# A nanobody against 7,8-dihydroneopterin aldolase

The target, a bacterial 7,8-dihydroneopterin aldolase: MSVKGDRITLSNMVFYGYHGVFEGEKELGQRFEVDVELHMSLLVPGQTDDLEQSVNYVDVYTIVQDIVQERTYNLIEAVAENIAGEILSAYSVDYVVVRVRKPSVPMGGVIDHVEVEITRHSRG

The starting nanobody (VHH): QVQLQESGGGLVQAGGSLRLSCAASGRDDSVRAMGWFRQAPGKEREFVAAIYSIASYTNYADSVKGRFTISRDNAKNTVYLQMNSLKPEDTAVYYCAAGQFLSRRGKADYWGQGTQVTVSS

Backbone model:
């Protein structure tokens, strides 16, 4: 039985990546910032002190790092979607929230960043 | 320092199967991933598959997804690539690689010498 509101949050993971529709973005790259929320009950792992009842967030960090740093997509929506998909494939969570921020925007520096946020639920 | 030795390459007919092995020797505690790249004549080396020890995370190039399976035997420090439904375009030298990350752009810390896989029609 899940406890509402429980989650593990990995905040502001920063990687250098080559995502974007413009050739300059694909060649030069830029910093990307990612948040991941794993929405799941933490009651059992909290009671047992047993990592196997939870999610190892080092593993989640590694997945995010691989996708952002080592893959190339045109849209940060695709980056977020792939992060969510891999996490849901690898772990039994209720749902995941993924935020991807792209701070270098070719609009003259009037904006701090563009952020995509998605929520994806497990199949079960 | 890590040394990688591939085995299991050879000649196989289209539709057939091969299993590649990569035995790692030596030690480098920063190694978190092992996997395979391949290079056909006149082409750039391309990513095939990777397995990460800490994350239990695997990923595959789109061209091999559903046909190839990467696995690891931690007791033997050996990584396997089971290649099924082989096609002539899978013909290449297959290189085992290891490192903290395996870049789809060809970055790895250690490389094997390669093993030839030839798929004939």
């Amino acid at each position: 039985m899940s406890v509402k509101g429980d989650r593990i949050t990995l905040s502001n993971m920063v990687f250098y990546g080559y995502h974007g529709v413009f050739e300059g973005e694909k060649e030069l790259g830029q910093r990307f910032e990612v948040d991941v929320e794993l929405h799941m009950s933490l009651l059992v792992p909290g009671q047992t002190d047993d990592l196997e009842q939870s999610v190892n967030y080092v593993d989640v960090y590694t997945i995010v790092q691989d996708i952002v740093q080592e893959r190339t997509y045109n849209l940060i929506e695709a980056v977020a979607e792939n992060i969510a998909g891999e996490i849901l494939s690898a772990y039994s969570v209720d749902y995941v929230v993924v935020r991807v921020r792209k701070p270098s925007v070719p609009m003259g520096g009037v904006i701090d960043h563009v952020e995509v946020e998605i929520t994806r639920h497990s199949r079960g | 320092q890590v040394q990688l030795q591939e085995s299991g390459g050879g000649l196989v007919q289209a539709g057939g199967s091969l299993r590649l092995s990569c035995a790692a020797s030596g030690r480098d505690d920063s190694v978190r991933a092992m996997g395979w790249f391949r290079q056909a004549p006149g082409k750039e080396r391309e990513f095939v598959a990777a397995i990460y020890s800490i994350a239990s995370y695997t990923n595959y190039a789109d061209s091999v997804k559903g046909r190839f399976t990467i696995s690891r035997d931690n007791a033997k420090n050996t990584v396997y690539l089971q290649m099924n439904s082989l096609k002539p375009e899978d013909t290449a030298v297959y290189y085992c690689a290891a490192g903290q990350f395996l870049s789809r752009r060809g970055k790895a810390d250690y490389w094997g010498q390669g093993t030839q896989v030839t798929v004939s029609s």

The site was largely helical and acidic. The target's Asp59, Asp66, Glu70 and Glu86 lay among Thr62, Ile63 and Gln65, while its loops contributed Tyr18 and Arg71. The binder met this surface with CDR2 (Tyr52, Ile54, Tyr57, Asn59) and CDR3 (Phe101, Ser103, Arg104, Arg105). Numbering is sequential along each chain and follows no antibody scheme.

No binding was measured; all structures and outcomes were computational predictions. Each candidate carried swaps in the best binder so far, called the parent sequence.

## CDR2 beside the target's Thr62

The first candidate carried Y52R, replacing a tyrosine that rested against the target's Thr62. Its predicted grip on the target loosened, and the parent sequence was retained. No reliable bound arrangement emerged, so the arginine's contacts were unknown. A flexible, charged chain may have been a poor substitute for the flat ring.

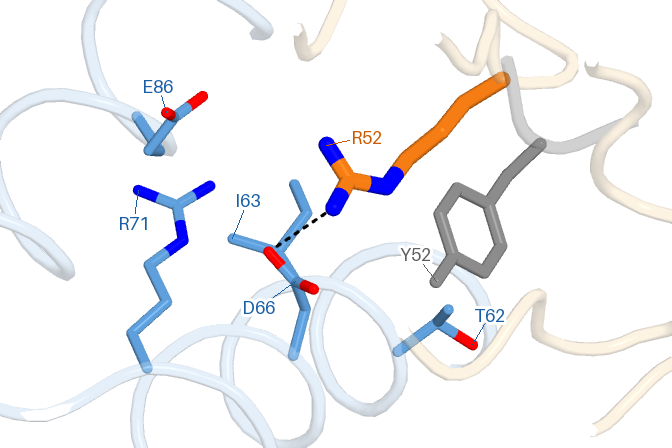
Y52R, with the old side chain in gray, the new in orange, and the target's Thr62, Ile63, Asp66, Arg71 and Glu86 in blue. Dashes in these pictures mark polar contacts in a single prediction; the description keeps to bonds found in a majority of the models.

## CDR3 and its neighbors around the target's Arg71

R104D reversed the charge of a CDR3 arginine that lay close to the target's likewise positive Arg71. The modelled interaction benefited greatly, and this candidate became the parent sequence. Asp104 lay against Arg71 and formed a salt bridge with it, made a main-chain hydrogen bond with the backbone of the target's Glu70, and also bonded to the backbone of Thr72. Elsewhere, the binder's Phe47, Tyr52 and Ile54 gained packing against the target's Arg71, Asp66 and Thr62, respectively. Turning repulsion into attraction probably let the whole binder settle more closely.

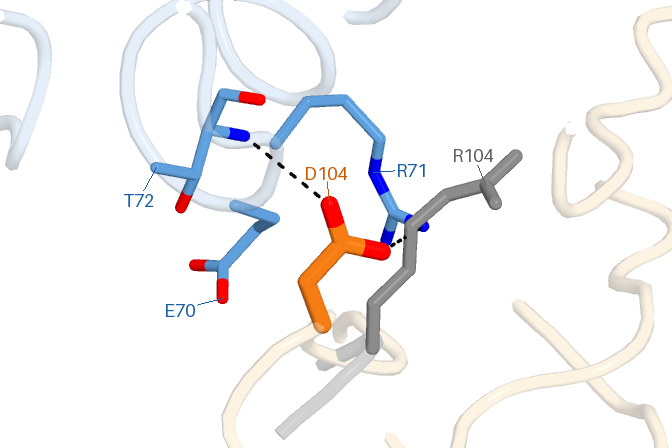
R104D beside the target's Glu70, Arg71 and Thr72.

The next candidate combined Y52W, Y57L, F101I and R105M. Both tyrosines had hydrogen-bonded to the target's Asp66, Phe101 had covered its Thr62, Gln65, Asp66 and Glu70, and Arg105 had formed a salt bridge with Glu70. Once these swaps were made, the predicted interaction was severely undermined, and they were discarded. The binder could not be placed with confidence. Lost polar bonds and altered ring packing were plausible causes, but no single swap could be blamed.

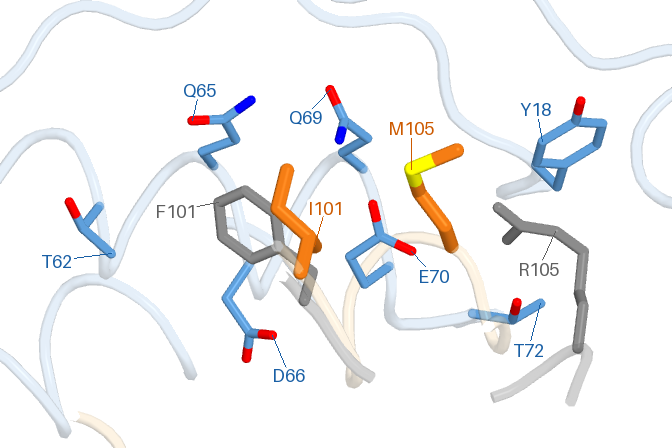
F101I and R105M, laid onto the parent's pose near the target's Tyr18, Thr62, Gln65, Asp66 and Glu70.

D104G removed the side chain that paired with the target's Arg71. The swap was predicted to leave the binder far less able to bind, so aspartate stayed. Glycine only grazed the target's Glu70, and the binder's Leu102 lost its backbone hydrogen bond to Arg71, although Tyr57 and Asn59 gained bonds to that residue. Avoiding repulsion was apparently not enough: the carboxylate seemed to contribute in its own right, and glycine may also have slackened the loop.

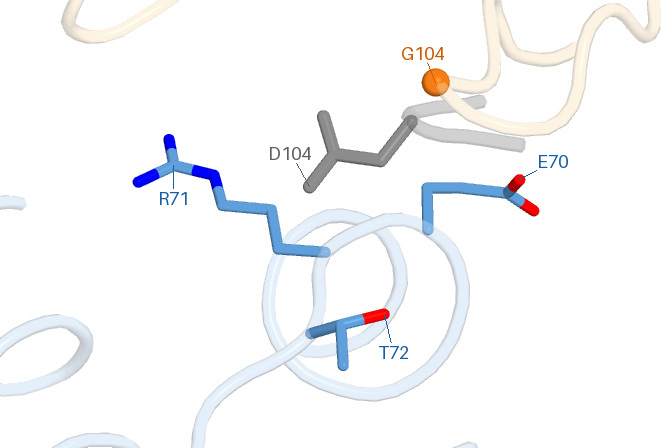
D104G with the target's Glu70, Arg71 and Thr72.

L102V shortened a CDR3 residue whose backbone hydrogen-bonded to the target's Arg71. The variant was expected to bind less avidly than the parent sequence and was set aside. Valine merely brushed the target's Asp66, and the bond to Arg71 disappeared, as did the main-chain bond from the binder's Asp104 to the target's Glu70. Valine branches right beside the backbone, which may have disturbed the loop shape that aligned these bonds.

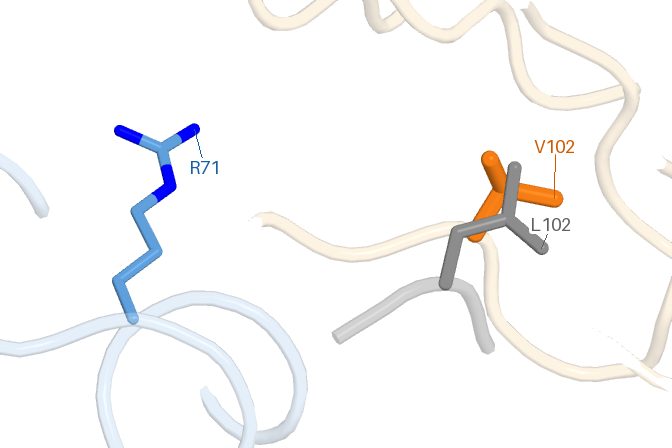
L102V next to the target's Arg71.

## Both loops along the helical face

Y57N replaced a CDR2 ring that lay across the target's Ile63, Asp66 and Glu86 and hydrogen-bonded to Asp66. Our calculations indicated that the swap was roughly neutral toward complex formation, and the parent sequence stood. Asn57 touched Glu86 and bonded to its backbone. The binder's Ile54 and Ala55 gained packing against the target's Ile63 and Ala90, while its Arg32 and Asn59 lost hydrogen bonds to Thr62 and Asp66. Gains and losses appeared to cancel.

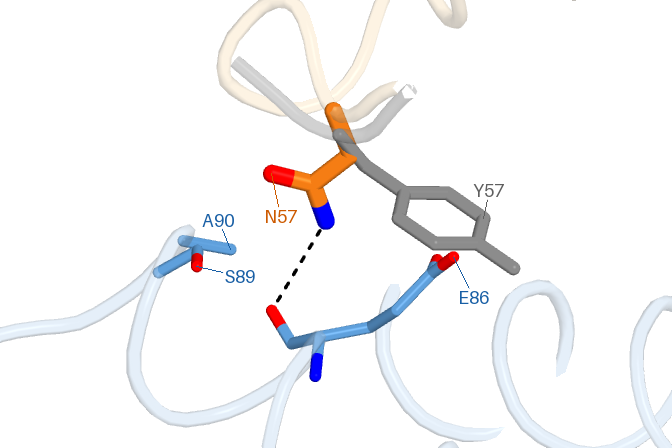
Y57N, with the old binder laid onto the new pose, near the target's Glu86, Ser89 and Ala90.

Y52H, Y57H, T58N and D104Y together altered both tyrosines bonded to the target's Asp66, a threonine at the edge of its Glu86, and the aspartate paired with its Arg71. The computed grip loosened sharply, and the candidate was dropped. No dependable pose was found. Losing Asp104 could have sufficed, given the glycine result, though its share was not isolated here.

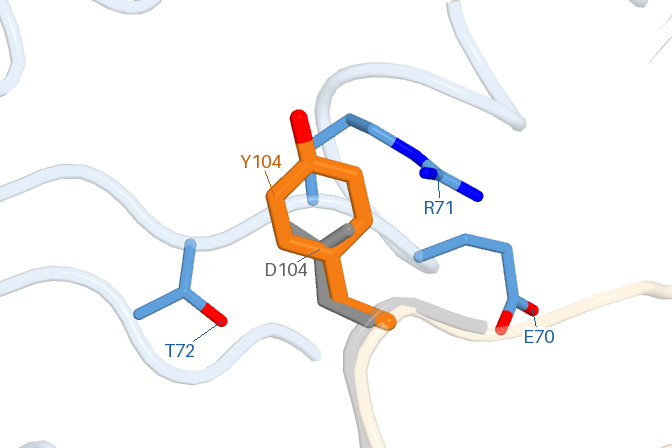
D104Y, superimposed on the parent's pose beside the target's Glu70, Arg71 and Thr72.

Another candidate carried I54K, Y57F, F101E and L102E. Ile54 had touched the target's Asp59 and Thr62, Tyr57 and Phe101 had both met its Asp66, and Leu102 had bonded to its Arg71. The predicted interaction suffered heavily, and none of the swaps was kept. The new contacts could not be assigned, but glutamate at binder position 101 would have brought negative charge toward the target's Asp66 and Glu70, a likely source of repulsion.

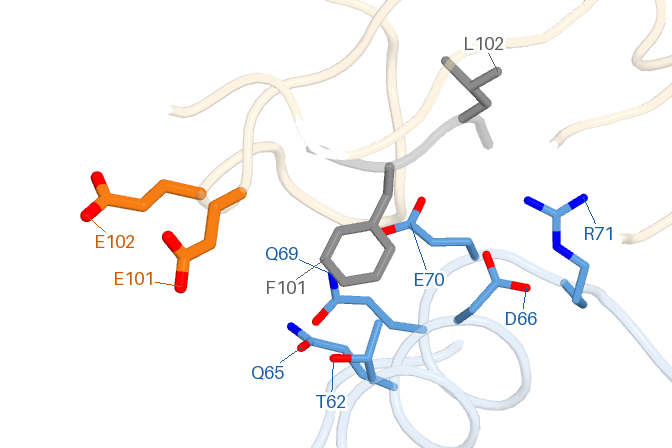
F101E and L102E, laid onto the parent's pose near the target's Thr62, Gln65, Asp66, Glu70 and Arg71.

Y57L, now alone, removed the ring and the hydroxyl that bonded to the target's Asp66. With this swap made, the modelled interaction was about as well preserved as in the parent sequence, which remained in place. Leucine still lay against the target's Ile63, Asp66 and Glu86, without the hydrogen bond. Together with the asparagine result, this suggested that the tyrosine was dispensable.

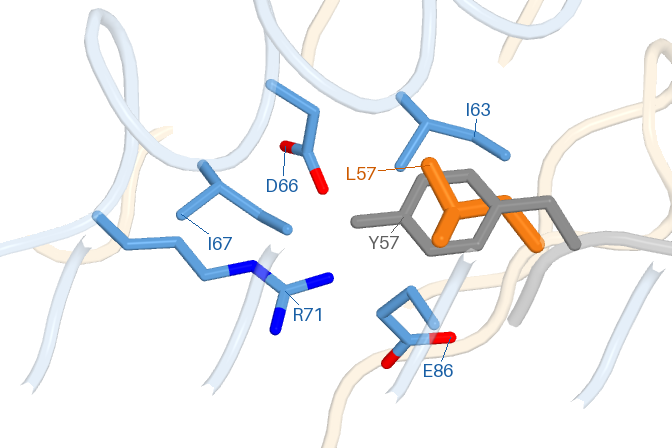
Y57L among the target's Ile63, Asp66, Ile67, Arg71 and Glu86.

S103Y put a large ring in place of a CDR3 serine that hydrogen-bonded to the target's Glu70. The model left this binder much less able to bind, and serine was retained. The variant had no well-defined placement. Tyrosine also has a hydroxyl, but carries it much farther from the backbone, and it probably could not fit where the loop ran close to the target.

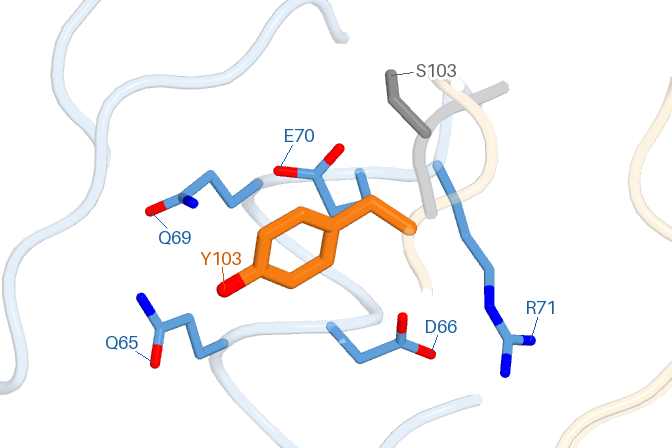
S103Y with the target's Gln65, Asp66, Gln69, Glu70 and Arg71.

I54F enlarged a CDR2 side chain that rested on the target's Asp59 and Thr62. The variant was predicted to bind about as well as the parent sequence and was not adopted. Phenylalanine kept both contacts and also reached the target's Ile63. There seemed to be room for a larger hydrophobic group, but little reward for it.

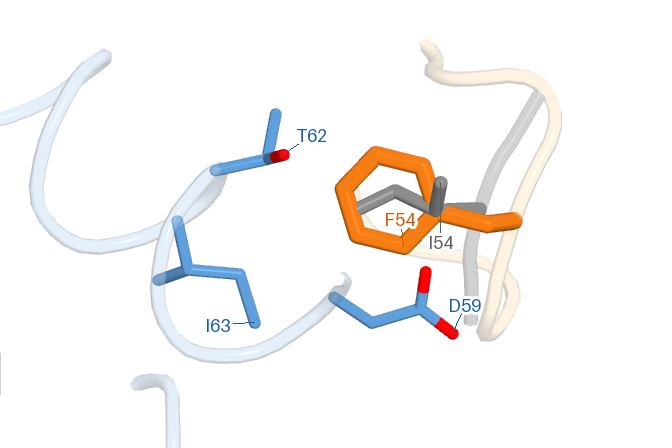
I54F against the target's Asp59, Thr62 and Ile63.

A55G, S56G, Y57R and D104R came together. Ala55 had touched the target's Asp59, Ser56 had no stable partner, Tyr57 had bonded to the target's Asp66, and Asp104 had paired with its Arg71. Our calculations indicated that the set strongly disfavored complex formation, and it was rejected. No trustworthy pose resulted. Arg104 presumably restored the original repulsion, obscuring whatever the CDR2 swaps did.

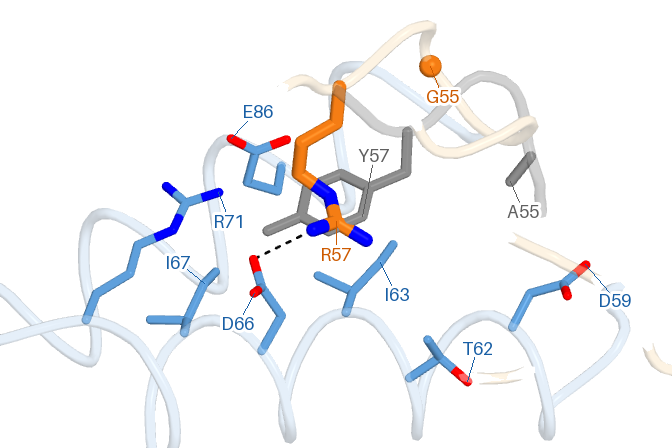
Y57R and A55G near the target's Asp59, Thr62, Ile63, Asp66, Arg71 and Glu86.

I54V, L102V, S103R and R105L trimmed the residue on the target's Asp59 and Thr62 and changed CDR3 residues bonded to its Gln69, Glu70 and Arg71. The predicted grip weakened greatly, leaving the parent sequence unchanged. The bound geometry was unresolved. L102V had already been unfavorable alone, and replacing Ser103 and Arg105, both partners of the target's Glu70, may have compounded the loss.

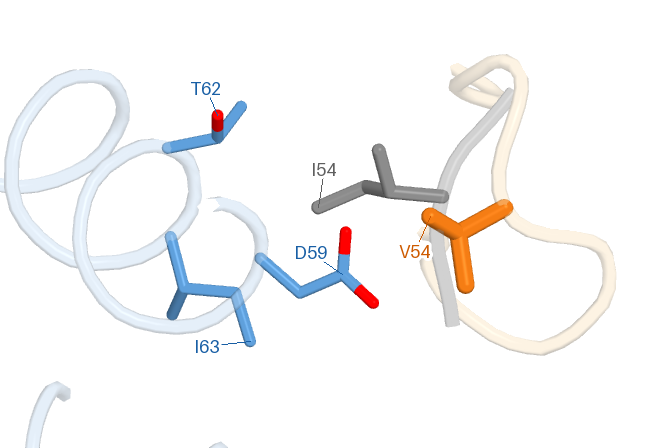
I54V, overlaid on the parent's pose beside the target's Asp59, Thr62 and Ile63.

## The margin of CDR3

Q100K changed a binder glutamine that had no lasting contact with the target. The computed interaction benefited, and the candidate became the parent sequence, now carrying Q100K and R104D. Lysine found no steady partner either, so contacts did not explain the gain. Longer-range attraction to the acidic site was one possibility.

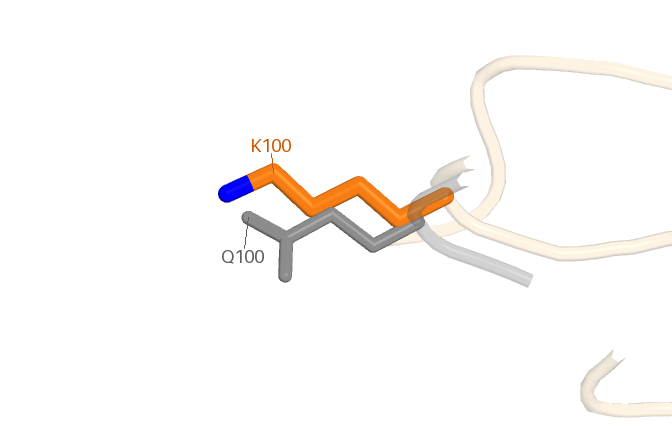
Q100K, with no target residue close enough to be drawn.

## Around the target's Asp66 and Glu86

Y57F, N59S, F101H and R105K altered two residues that hydrogen-bonded to the target's Asp66, the ring covering its helix, and the arginine that reached its Tyr18, Gln69 and Glu70. Once they were made, the predicted interaction was badly undermined, and the swaps were abandoned. No convincing complex remained to inspect. Each swap was fairly conservative, but small losses in both loops may have added up.

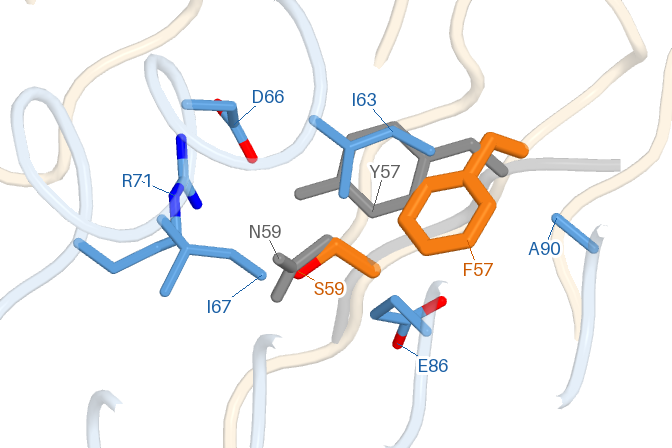
Y57F and N59S, laid onto the parent's pose near the target's Ile63, Asp66, Arg71 and Glu86.

S53W, Y57R, T58L and N59V all fell in CDR2. Ser53 had lacked a steady contact, Thr58 had skimmed the target's Glu86, and Tyr57 and Asn59 had bonded to its Asp66. The set was predicted to leave the binder better able to bind, and it was carried forward. Arg57 lay against the target's Ile63 and formed salt bridges with both Asp66 and Glu86, while Val59 met its Arg71. Trp53 made no steady contact, and Leu58 remained marginal. Arginine plausibly suited this spot by offering an aliphatic stem to the isoleucine and a positive tip to the carboxylates, although no candidate isolated its effect.

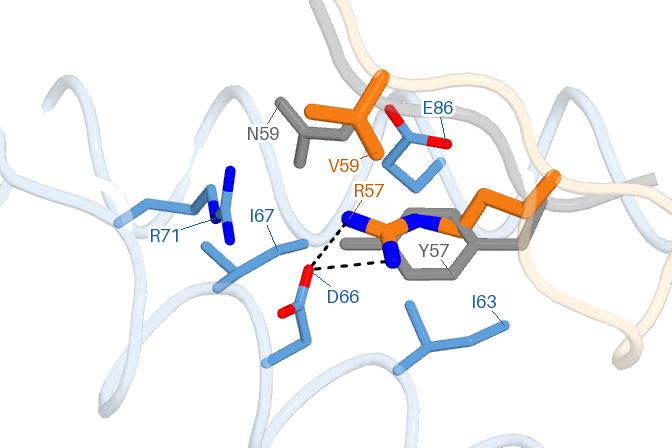
Y57R and N59V among the target's Ile63, Asp66, Ile67, Arg71 and Glu86.

## The assembled interface

The best design overall: QVQLQESGGGLVQAGGSLRLSCAASGRDDSVRAMGWFRQAPGKEREFVAAIYWIASRLVYADSVKGRFTISRDNAKNTVYLQMNSLKPEDTAVYYCAAGKFLSDRGKADYWGQGTQVTVSS

It carried S53W, Y57R, T58L, N59V, Q100K and R104D. It was predicted to bind far better than the starting nanobody, and its interface was modelled with moderate confidence.

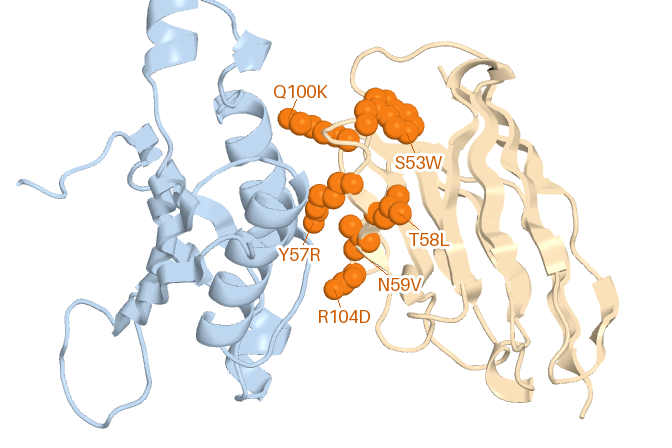
The final complex, with the target in pale blue, the binder in pale orange, and side chains that differ from the start as orange spheres.

The predictions favored charges matched to their immediate neighbors. Although the site was mostly acidic, the clearest preference was for aspartate at binder position 104, facing the target's Arg71. Beside it they favored Leu102, with its backbone bond to Arg71, and a small hydrogen-bonding serine at 103, facing the target's Glu70. Phe101 and Arg105 completed the CDR3 contacts, but were never varied alone.

In CDR2, the predictions favored tyrosine at 52 against the target's Asp66 and accepted either isoleucine or phenylalanine at 54. Position 57 was tolerant, with arginine between the target's Asp66 and Glu86 favored as part of a group that included Val59. Away from direct contact, lysine was preferred to glutamine at binder position 100. The predictions argued against arginine or glycine at 104, tyrosine at 103, valine at 102 and arginine at 52, and every candidate that changed both loops at once fared far worse.